# Side-chain substitutions in an antibody Fv against a PRC-barrel domain

The site considered here, on a PRC-barrel domain-containing protein from Bacillota, mixes hydrophobic side chains with charged groups and exposed backbone. A binder must cover the nonpolar surface while finding partners for any polar groups it shields from water. All structures and changes in binding described below come from computation, not from experiment.

Target sequence: MIKISDLRVREVINIVDGRRLEPVKDIDLDLTKGYLSALVLPGQNHFFRGFFGREDEIIVPWEKIIKIGVDVILVELGNGV

Starting antibody Fv: VH: EVQLVESGGGLVQPDGSLRLSCAVSGYSSFGGITWNWIRQAPGKGLEWVASVKTPSTIYYNPSVKGRITISRDDSKNTFYLQMNSLRAEDTAVYYCARNLEDFIGFTFEVWGQGTLVTVSS VL: DIQLTQSPSSLSASVGDRVTITCRASQSVKFDGYTDFNWYQQKPGKAPKLLIYADSILQSGVPSRFSGSGSGTDFTLTISSLQPEDFATYYCQQDGIYSATFGQGTKVEIK

Computed backbone of the complex, before any changes:
């Protein structure tokens, strides 16, 4: 069973550029199929944009989650994230 | 308790085709899990063959690329290995396996009992 | 292109002995710090059984006499006090980014 609290403590690394991303904020589930459909990562908050912060979130679809390991989550995100 | 049962093995001629099935029972979620095929030639070691994460996210051992196709049918809790252009070196026991629960990766926690494929002339 | 070489290919030992099996990768893999190694036990006529994952984490139900260690290209499975039920072939396996690779296996026989 995957708990969001267990995911939040793991480092998120984009394997395309080797950068460490912000920790997992939330998850999306496909309740019909019973699986994790996406990770939700925080976006860059700006004072002016904090009012609409949810629009800045980064969505990592299931197919772009390359590995969920003990200490790390590897994702494959393209340019523009 | 999760159980995996392979079927579809048997004797096949060189250049023939065979479709293996892995039926999954005992666990409520089939989605969100990566499913795998591993084979073992008689008297030899283990060799990873293929893995299916989603219908469009699939990984193959380069040694089988272009001849072997993995697929899944979530409505039947079953995944498959379609093997074409079979050769003598494809003779092996074929195991299906589920990845470690709560992990994405290539760690094979639950295994079936295997089905034998024999390619002989 | 990664190959895993296990040493020794076979060994004989007495009950109570400390047994060490090594696994060496032929080259480093991309993102070395994120590639894990697993160990499996296989008895004749049976499917493999996961013993250790993520280099050193013991799978549930596996006796504490089994341990794993290592880093980089060199990994070790240790049985601290060999028992009669430990007669088996042991495989290391690399949990890669897009693939899995197994070692050739090590047969452990009890004297």

Numbering is sequential along each chain. Binder residues are labelled VH or VL, and unlabelled residues belong to the target. Each mutant is made from, and compared with, the best design so far.

## 1. VH Gly31

The first mutant changes VH Gly31 to Leu in CDR-H1, where the glycine only grazes Lys33, Gly34 and Tyr35. It is expected to be a much stronger binder and becomes the best design so far. The leucine lies against Ile2 and Leu36, while in CDR-H2, VH Thr54 gains a backbone hydrogen bond to Trp62 and VH Lys53 loses one. A side chain here probably covers nonpolar surface that glycine cannot reach, although the neighbouring rearrangement may also contribute.

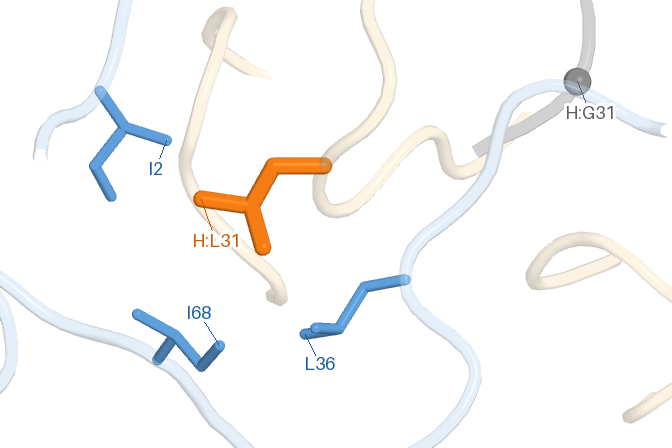
VH Gly31 to Leu near Ile2, Leu36 and Ile68, with the old binder laid onto the new pose (old side chain gray, new orange, target residues blue). Each close-up shows one of several predicted models, with close polar atoms joined by dashes; the text follows the consensus of the predictions, so the two can differ.

## 2. VH Lys53, Thr54 and Phe103

This mutant combines VH Lys53 to Arg, VH Thr54 to Pro and, in CDR-H3, VH Phe103 to Leu. The lysine rests on Trp62 and hydrogen-bonds to the Ile65 backbone, the threonine has its backbone bond to Trp62, and the phenylalanine covers Gly69 and Val70. The modelled interface improves, and all three are carried forward. The new residues keep those contacts, and VL Ala54 now meets Val70. Proline may stiffen CDR-H2, but no single substitution can be credited.

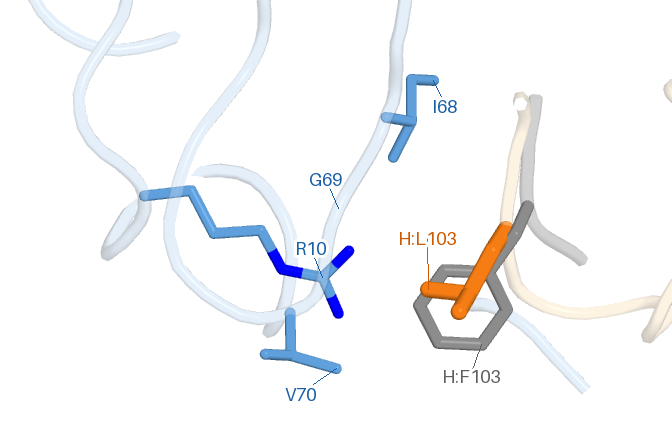
VH Phe103 to Leu beside Arg10, Ile68, Gly69 and Val70.

## 3. VH Leu103, VL Asp36 and VL Gly96

The substitutions are VH Leu103 to Ile, at the contact with Gly69 and Val70; VL Asp36 to Phe, in CDR-L1 at the fringe of Lys67; and VL Gly96 to Leu, at a CDR-L3 position with no stable contact. The mutant ranks far lower and is discarded. No reliable complex is predicted, so its contacts cannot be read. Added bulk and a lost negative charge near Lys67 are possible causes.

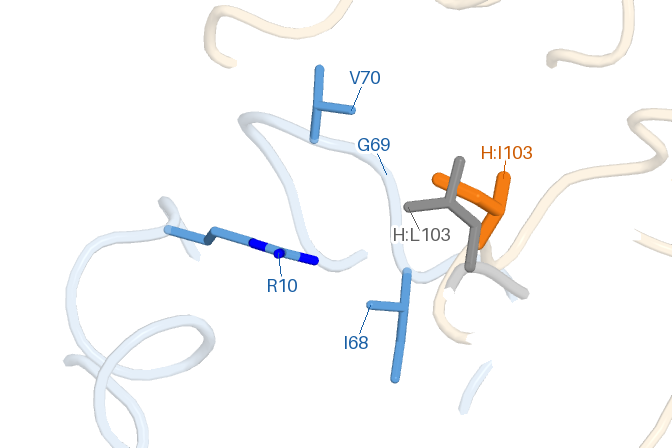
VH Leu103 to Ile, laid onto the earlier design's pose near Arg10, Ile68, Gly69 and Val70.

## 4. VL Asp95

In CDR-L3, a salt bridge and a backbone hydrogen bond join VL Asp95 to Lys67. Changing VL Asp95 to Leu is predicted to impair binding severely, so the aspartate stays. Leucine makes no lasting contact, and VL Tyr34 leaves Leu74 and hydrogen-bonds to Glu11. As the substitution stands alone, it suggests that Lys67 needs this charged partner.

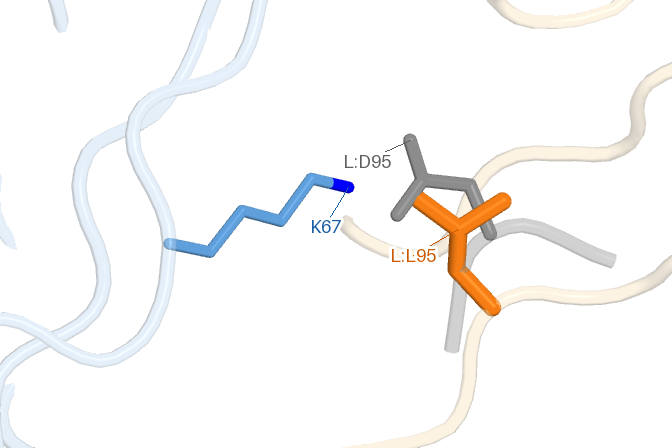
VL Asp95 to Leu beside Lys67.

## 5. VH Arg53, Leu103 and Ile104

Here VH Arg53 to Leu alters the contact with Trp62 and Ile65, and VH Leu103 to Met that with Gly69 and Val70. VH Ile104 to Phe replaces a residue that sits against Trp62, Lys67 and Ile68 and pairs its backbone with that of Ile68. The result is a far poorer predicted binder and is not kept. Methionine and phenylalanine preserve the old contacts, but VH Leu53 loses both Trp62 and the hydrogen bond to Ile65. That loss is a plausible cause, though the larger ring could also strain the fit.

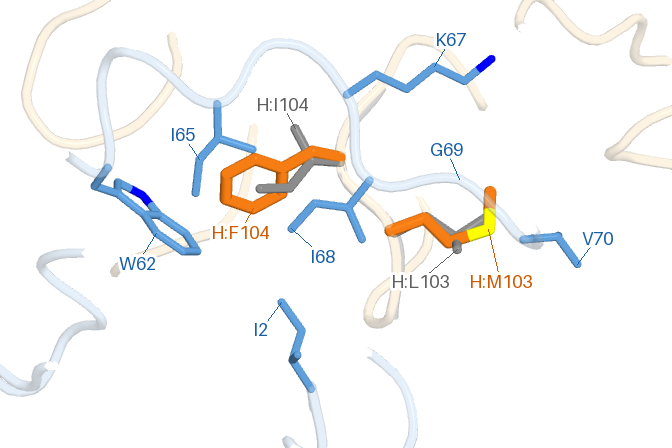
VH Ile104 to Phe and VH Leu103 to Met among Ile2, Trp62, Ile65 and Lys67 to Val70.

## 6. VH Arg53, VH Asp102 and VL Phe31

This mutant returns VH Arg53 to Lys, beside Trp62 and Ile65, and adds VH Asp102 to Leu and VL Phe31 to Leu. The aspartate, in CDR-H3, touches Met1 and hydrogen-bonds to its backbone; the phenylalanine, in CDR-L1, covers Ile15 and Gly18. The modelled interface deteriorates sharply, and none is retained. Lysine keeps the arginine's contacts, whereas both leucines barely reach the target and VL Tyr98 loses its hydrogen bond to Glu76. Leucine's side chain cannot accept a hydrogen bond from Met1, which may explain part of the decline.

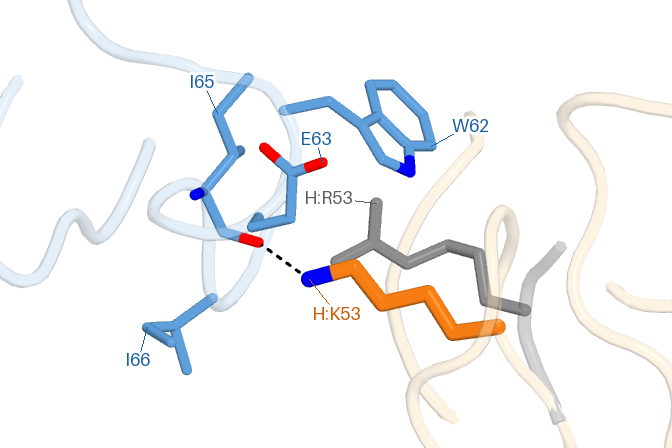
VH Arg53 to Lys near Trp62, Glu63, Ile65 and Ile66.

## 7. VH Phe30, Pro55 and Asp102

VH Phe30 to Leu changes a residue with no persistent contact, VH Pro55 to Met one that brushes Trp62, and VH Asp102 to Glu the partner of Met1. A much weaker binder is expected, and the mutant is dropped. Methionine settles on Trp62, but VH Arg53 and VH Pro54 lose contacts with that residue. Glutamate keeps the charge yet loses the bond to Met1, suggesting that side-chain length matters.

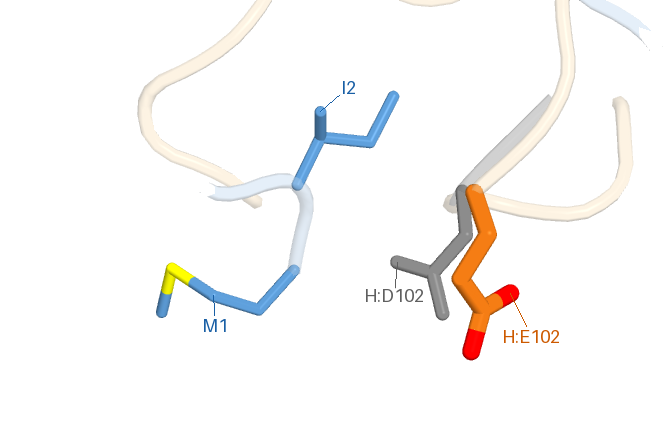
VH Asp102 to Glu beside Met1 and Ile2.

## 8. VH Leu31, VH Arg53 and VL Ala54

The next mutant carries VH Leu31 to Arg, VH Arg53 to Pro and, in CDR-L2, VL Ala54 to Ser. At this stage the leucine only skims Leu36, the arginine holds Trp62 and Ile65, and the alanine touches Val70. It ranks lower and is set aside. Serine keeps Val70, VH Arg31 hardly touches Thr32 and Lys33, and VH Pro53 disengages. Nearby CDR-H2 residues gain contacts with Trp62 and Glu63, but these apparently fail to compensate.

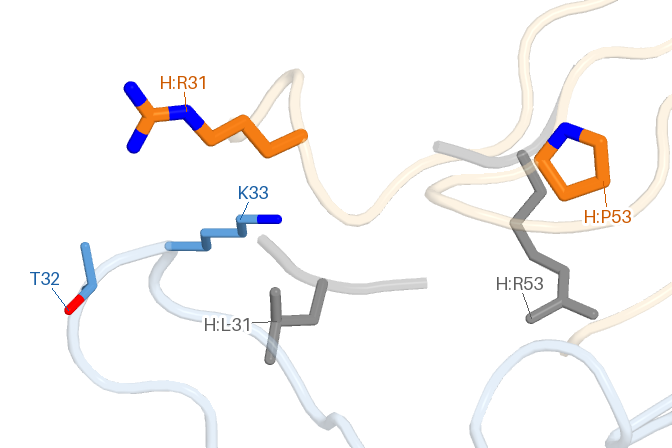
VH Leu31 to Arg and VH Arg53 to Pro, with Thr32 and Lys33 drawn and the old binder laid onto the new pose.

## 9. VL Phe31

The substitution VL Phe31 to Ile removes the ring that covers Ile15 and Gly18. Predicted binding is essentially unchanged, and phenylalanine is retained. Isoleucine keeps Ile15 but not Gly18, implying that hydrophobic contact with Ile15 may suffice without an aromatic ring.

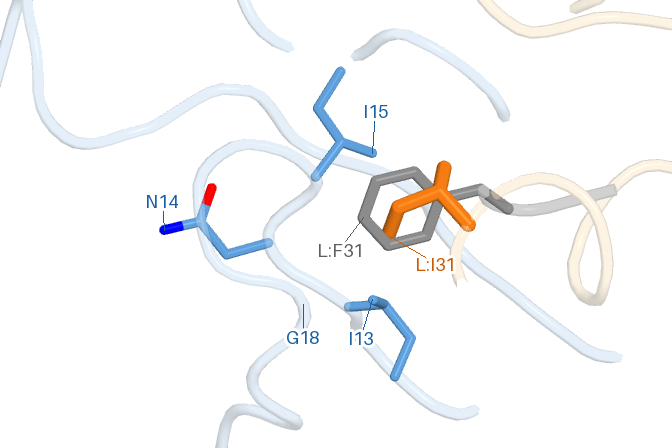
VL Phe31 to Ile near Ile13, Asn14, Ile15 and Gly18.

## 10. VH Gly32, Glu101 and Ile104

VH Gly32 to Pro and VH Glu101 to Tyr alter marginal contacts with Trp62 and Ile2, respectively, while VH Ile104 to Arg replaces the residue seated against Trp62, Lys67 and Ile68. Together they are predicted to impair binding greatly and are abandoned. Proline gains Tyr35 and Trp62, and tyrosine gains Met1, but arginine loses both the close packing and the backbone pairing with Ile68. A positive charge probably suits this largely nonpolar spot beside Lys67 poorly.

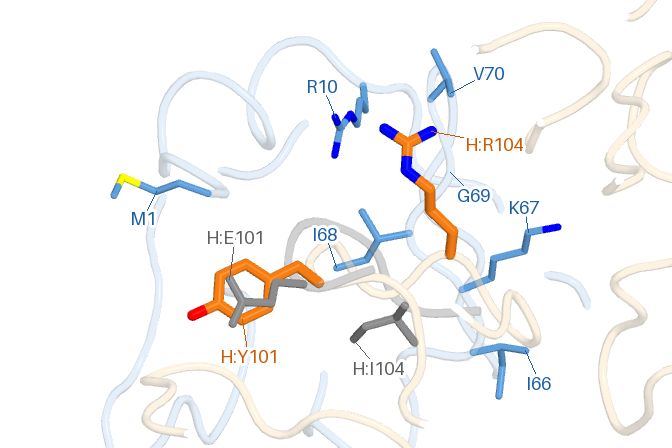
VH Ile104 to Arg and VH Glu101 to Tyr among Met1, Arg10 and Ile66 to Val70.

## 11. VH Gly32, VH Asp102 and VL Asp95

This mutant joins VH Gly32 to Ser, at the edge of Trp62, with VH Asp102 to Glu and VL Asp95 to Gly, which replace the partners of Met1 and Lys67. It ranks far lower and goes no further. Serine reaches Trp62, but glutamate again misses the bond to Met1. Glycine keeps a backbone hydrogen bond to Lys67 without the salt bridge, consistent with a need for the carboxylate, although the substitutions cannot be separated.

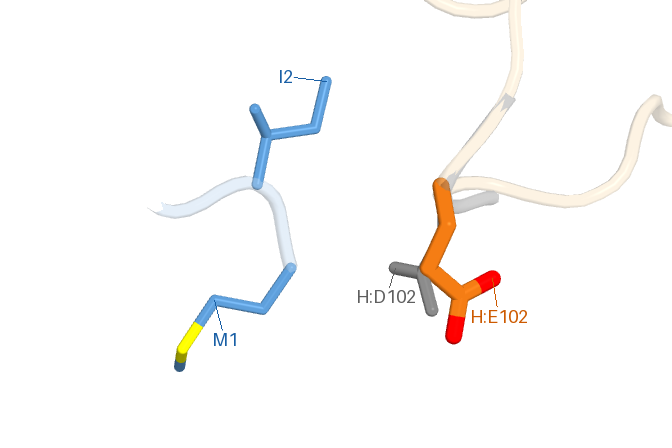
VH Asp102 to Glu next to Met1 and Ile2.

## 12. VH Leu31, VH Thr57 and VL Asp32

VH Leu31 to Phe and VH Thr57 to Val change residues lightly touching Leu36 and Glu63, respectively, and VL Asp32 to Ala changes one without a stable contact. The mutant is a better predicted binder and becomes the best design so far. Phenylalanine lies against Lys33 and Tyr35, valine rests on Glu63, and VL Tyr98 gains Ile15, while alanine remains clear of the target. Fuller packing at the periphery may explain the gain, but the individual shares are unknown.

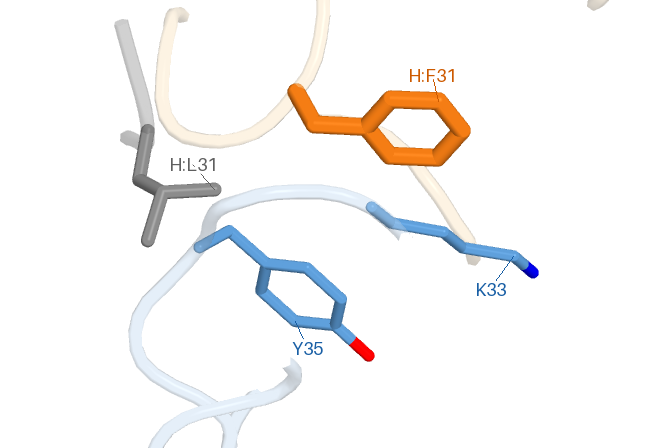
VH Leu31 to Phe beside Lys33 and Tyr35, with the old binder laid onto the new pose.

## 13. VH Pro55, VL Lys30 and VL Tyr34

The substitutions are VH Pro55 to Phe, now at a contact with Tyr35; VL Lys30 to Tyr, which lacks a regular partner; and VL Tyr34 to Phe, against Ile13, Val72 and Leu74. The modelled interface deteriorates, so the mutant is rejected. VH Phe55 spreads onto Lys33 and Trp62 as VH Phe31 loses Lys33, perhaps because the rings compete for space. VL Phe34 loses Val72, and VL Tyr30 finds no partner.

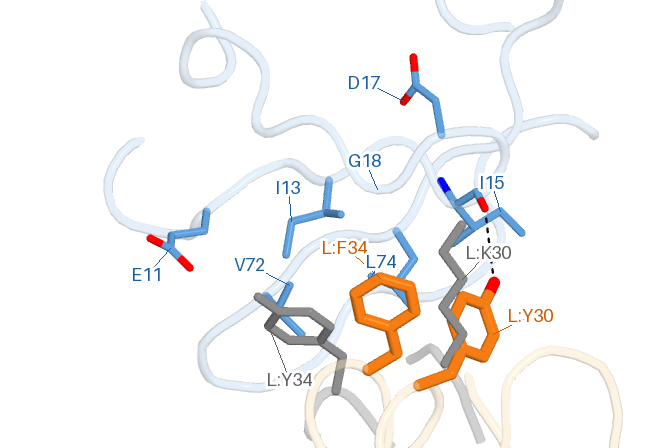
VL Tyr34 to Phe and VL Lys30 to Tyr, shown with Glu11, Ile13, Ile15, Gly18, Val72 and Leu74.

## 14. VH Leu103, VL Phe31 and VL Tyr98

This mutant makes the changes VH Leu103 to Ser, VL Phe31 to Lys and, in CDR-L3, VL Tyr98 to Ser. The leucine covers Gly69 and Val70; the phenylalanine covers Ile13, Ile15 and Gly18; and the tyrosine lies on Ile15 and Ile66 while hydrogen-bonding to Glu76. It is expected to be a weaker binder and is not adopted. Both serines make only glancing contact and the lysine makes none that lasts, probably leaving hydrophobic surface uncovered.

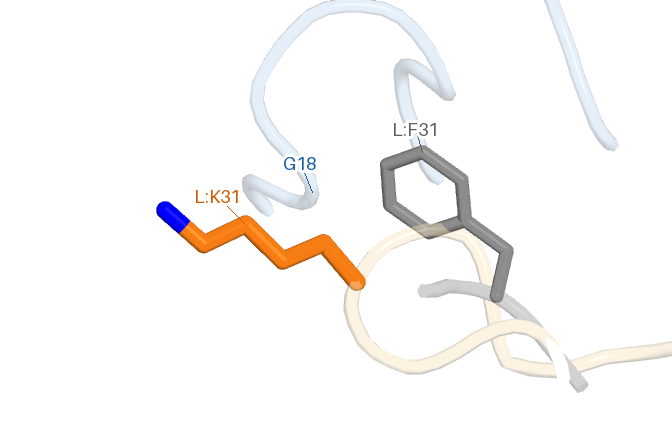
VL Phe31 to Lys near Gly18, with the old binder laid onto the new pose.

## 15. VL Asp95

The single substitution VL Asp95 to Tyr replaces a salt-bridge partner of Lys67. This mutant ranks lower, and aspartate remains. The ring lies against the lysine, while VH Phe31 shifts toward Ile2 and Leu36. Unlike leucine, tyrosine stays in contact with Lys67, but packing apparently cannot replace the charge pair.

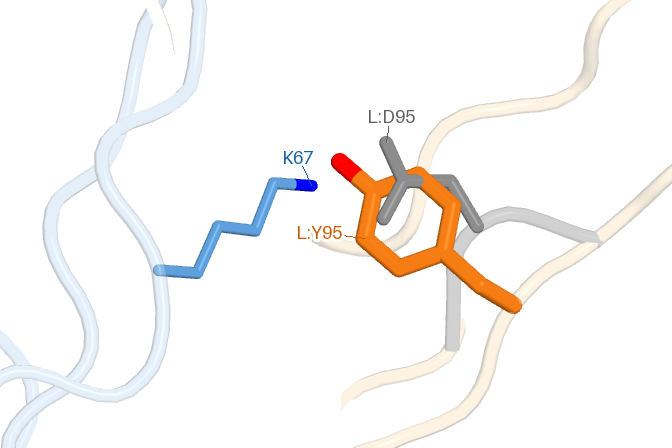
VL Asp95 to Tyr beside Lys67.

## 16. VH Phe31

VH Phe31 to Thr shrinks the side chain lying against Lys33 and Tyr35. The mutant ranks about level with the best design so far, which stands. Threonine keeps Tyr35 alone, suggesting that a modest side chain is enough here and that the ring may not account for the gain in mutant 12.

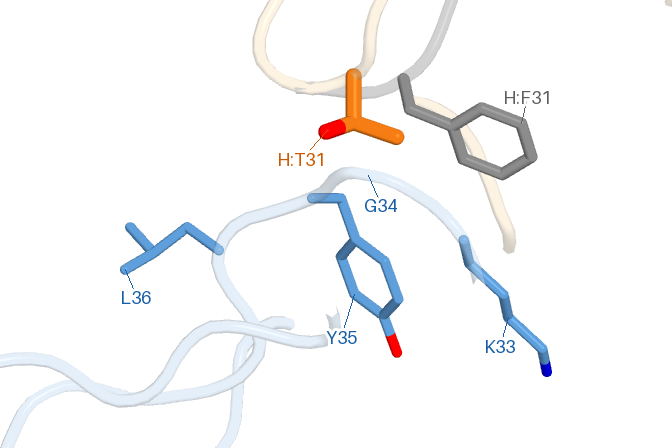
VH Phe31 to Thr near Lys33, Gly34, Tyr35 and Leu36.

## The resulting design and the demands of the site

The best design overall is mutant 12, which has a confidently modelled interface and is expected to be a much stronger binder than the starting Fv. It carries VH Gly31 to Phe, VH Lys53 to Arg, VH Thr54 to Pro, VH Thr57 to Val, VH Phe103 to Leu and VL Asp32 to Ala.

Final sequence: VH: EVQLVESGGGLVQPDGSLRLSCAVSGYSSFFGITWNWIRQAPGKGLEWVASVRPPSVIYYNPSVKGRITISRDDSKNTFYLQMNSLRAEDTAVYYCARNLEDLIGFTFEVWGQGTLVTVSS VL: DIQLTQSPSSLSASVGDRVTITCRASQSVKFAGYTDFNWYQQKPGKAPKLLIYADSILQSGVPSRFSGSGSGTDFTLTISSLQPEDFATYYCQQDGIYSATFGQGTKVEIK

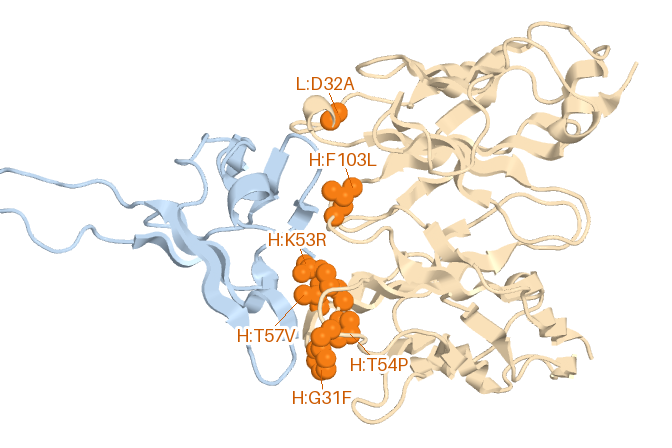
The final complex, with the target pale blue, the binder pale orange and side chains that differ from the start as orange spheres.

Single substitutions give the clearest guidance. The predictions favor aspartate at VL position 95, paired with Lys67, and a side chain rather than glycine at VH position 31, where leucine helps and threonine does about as well as phenylalanine. At VL position 31, either phenylalanine or isoleucine serves against Ile15.

Combined substitutions support the rest less directly. The predictions favor a long hydrogen-bond donor at VH position 53 for Trp62 and the Ile65 backbone, and a short aspartate at VH position 102 for Met1. They favor hydrophobic cover from VH Leu103 over Gly69 and Val70, and from VH Ile104, whose backbone pairs with Ile68. VL Tyr34 is worth keeping against Ile13, Val72 and Leu74, as is VL Tyr98 against Ile15, Ile66 and Glu76. The changes to avoid, on these predictions, are removing the negative charge opposite Lys67, lengthening or neutralising VH Asp102, and placing charged or small polar residues on the hydrophobic contacts of CDR-H3 and VL.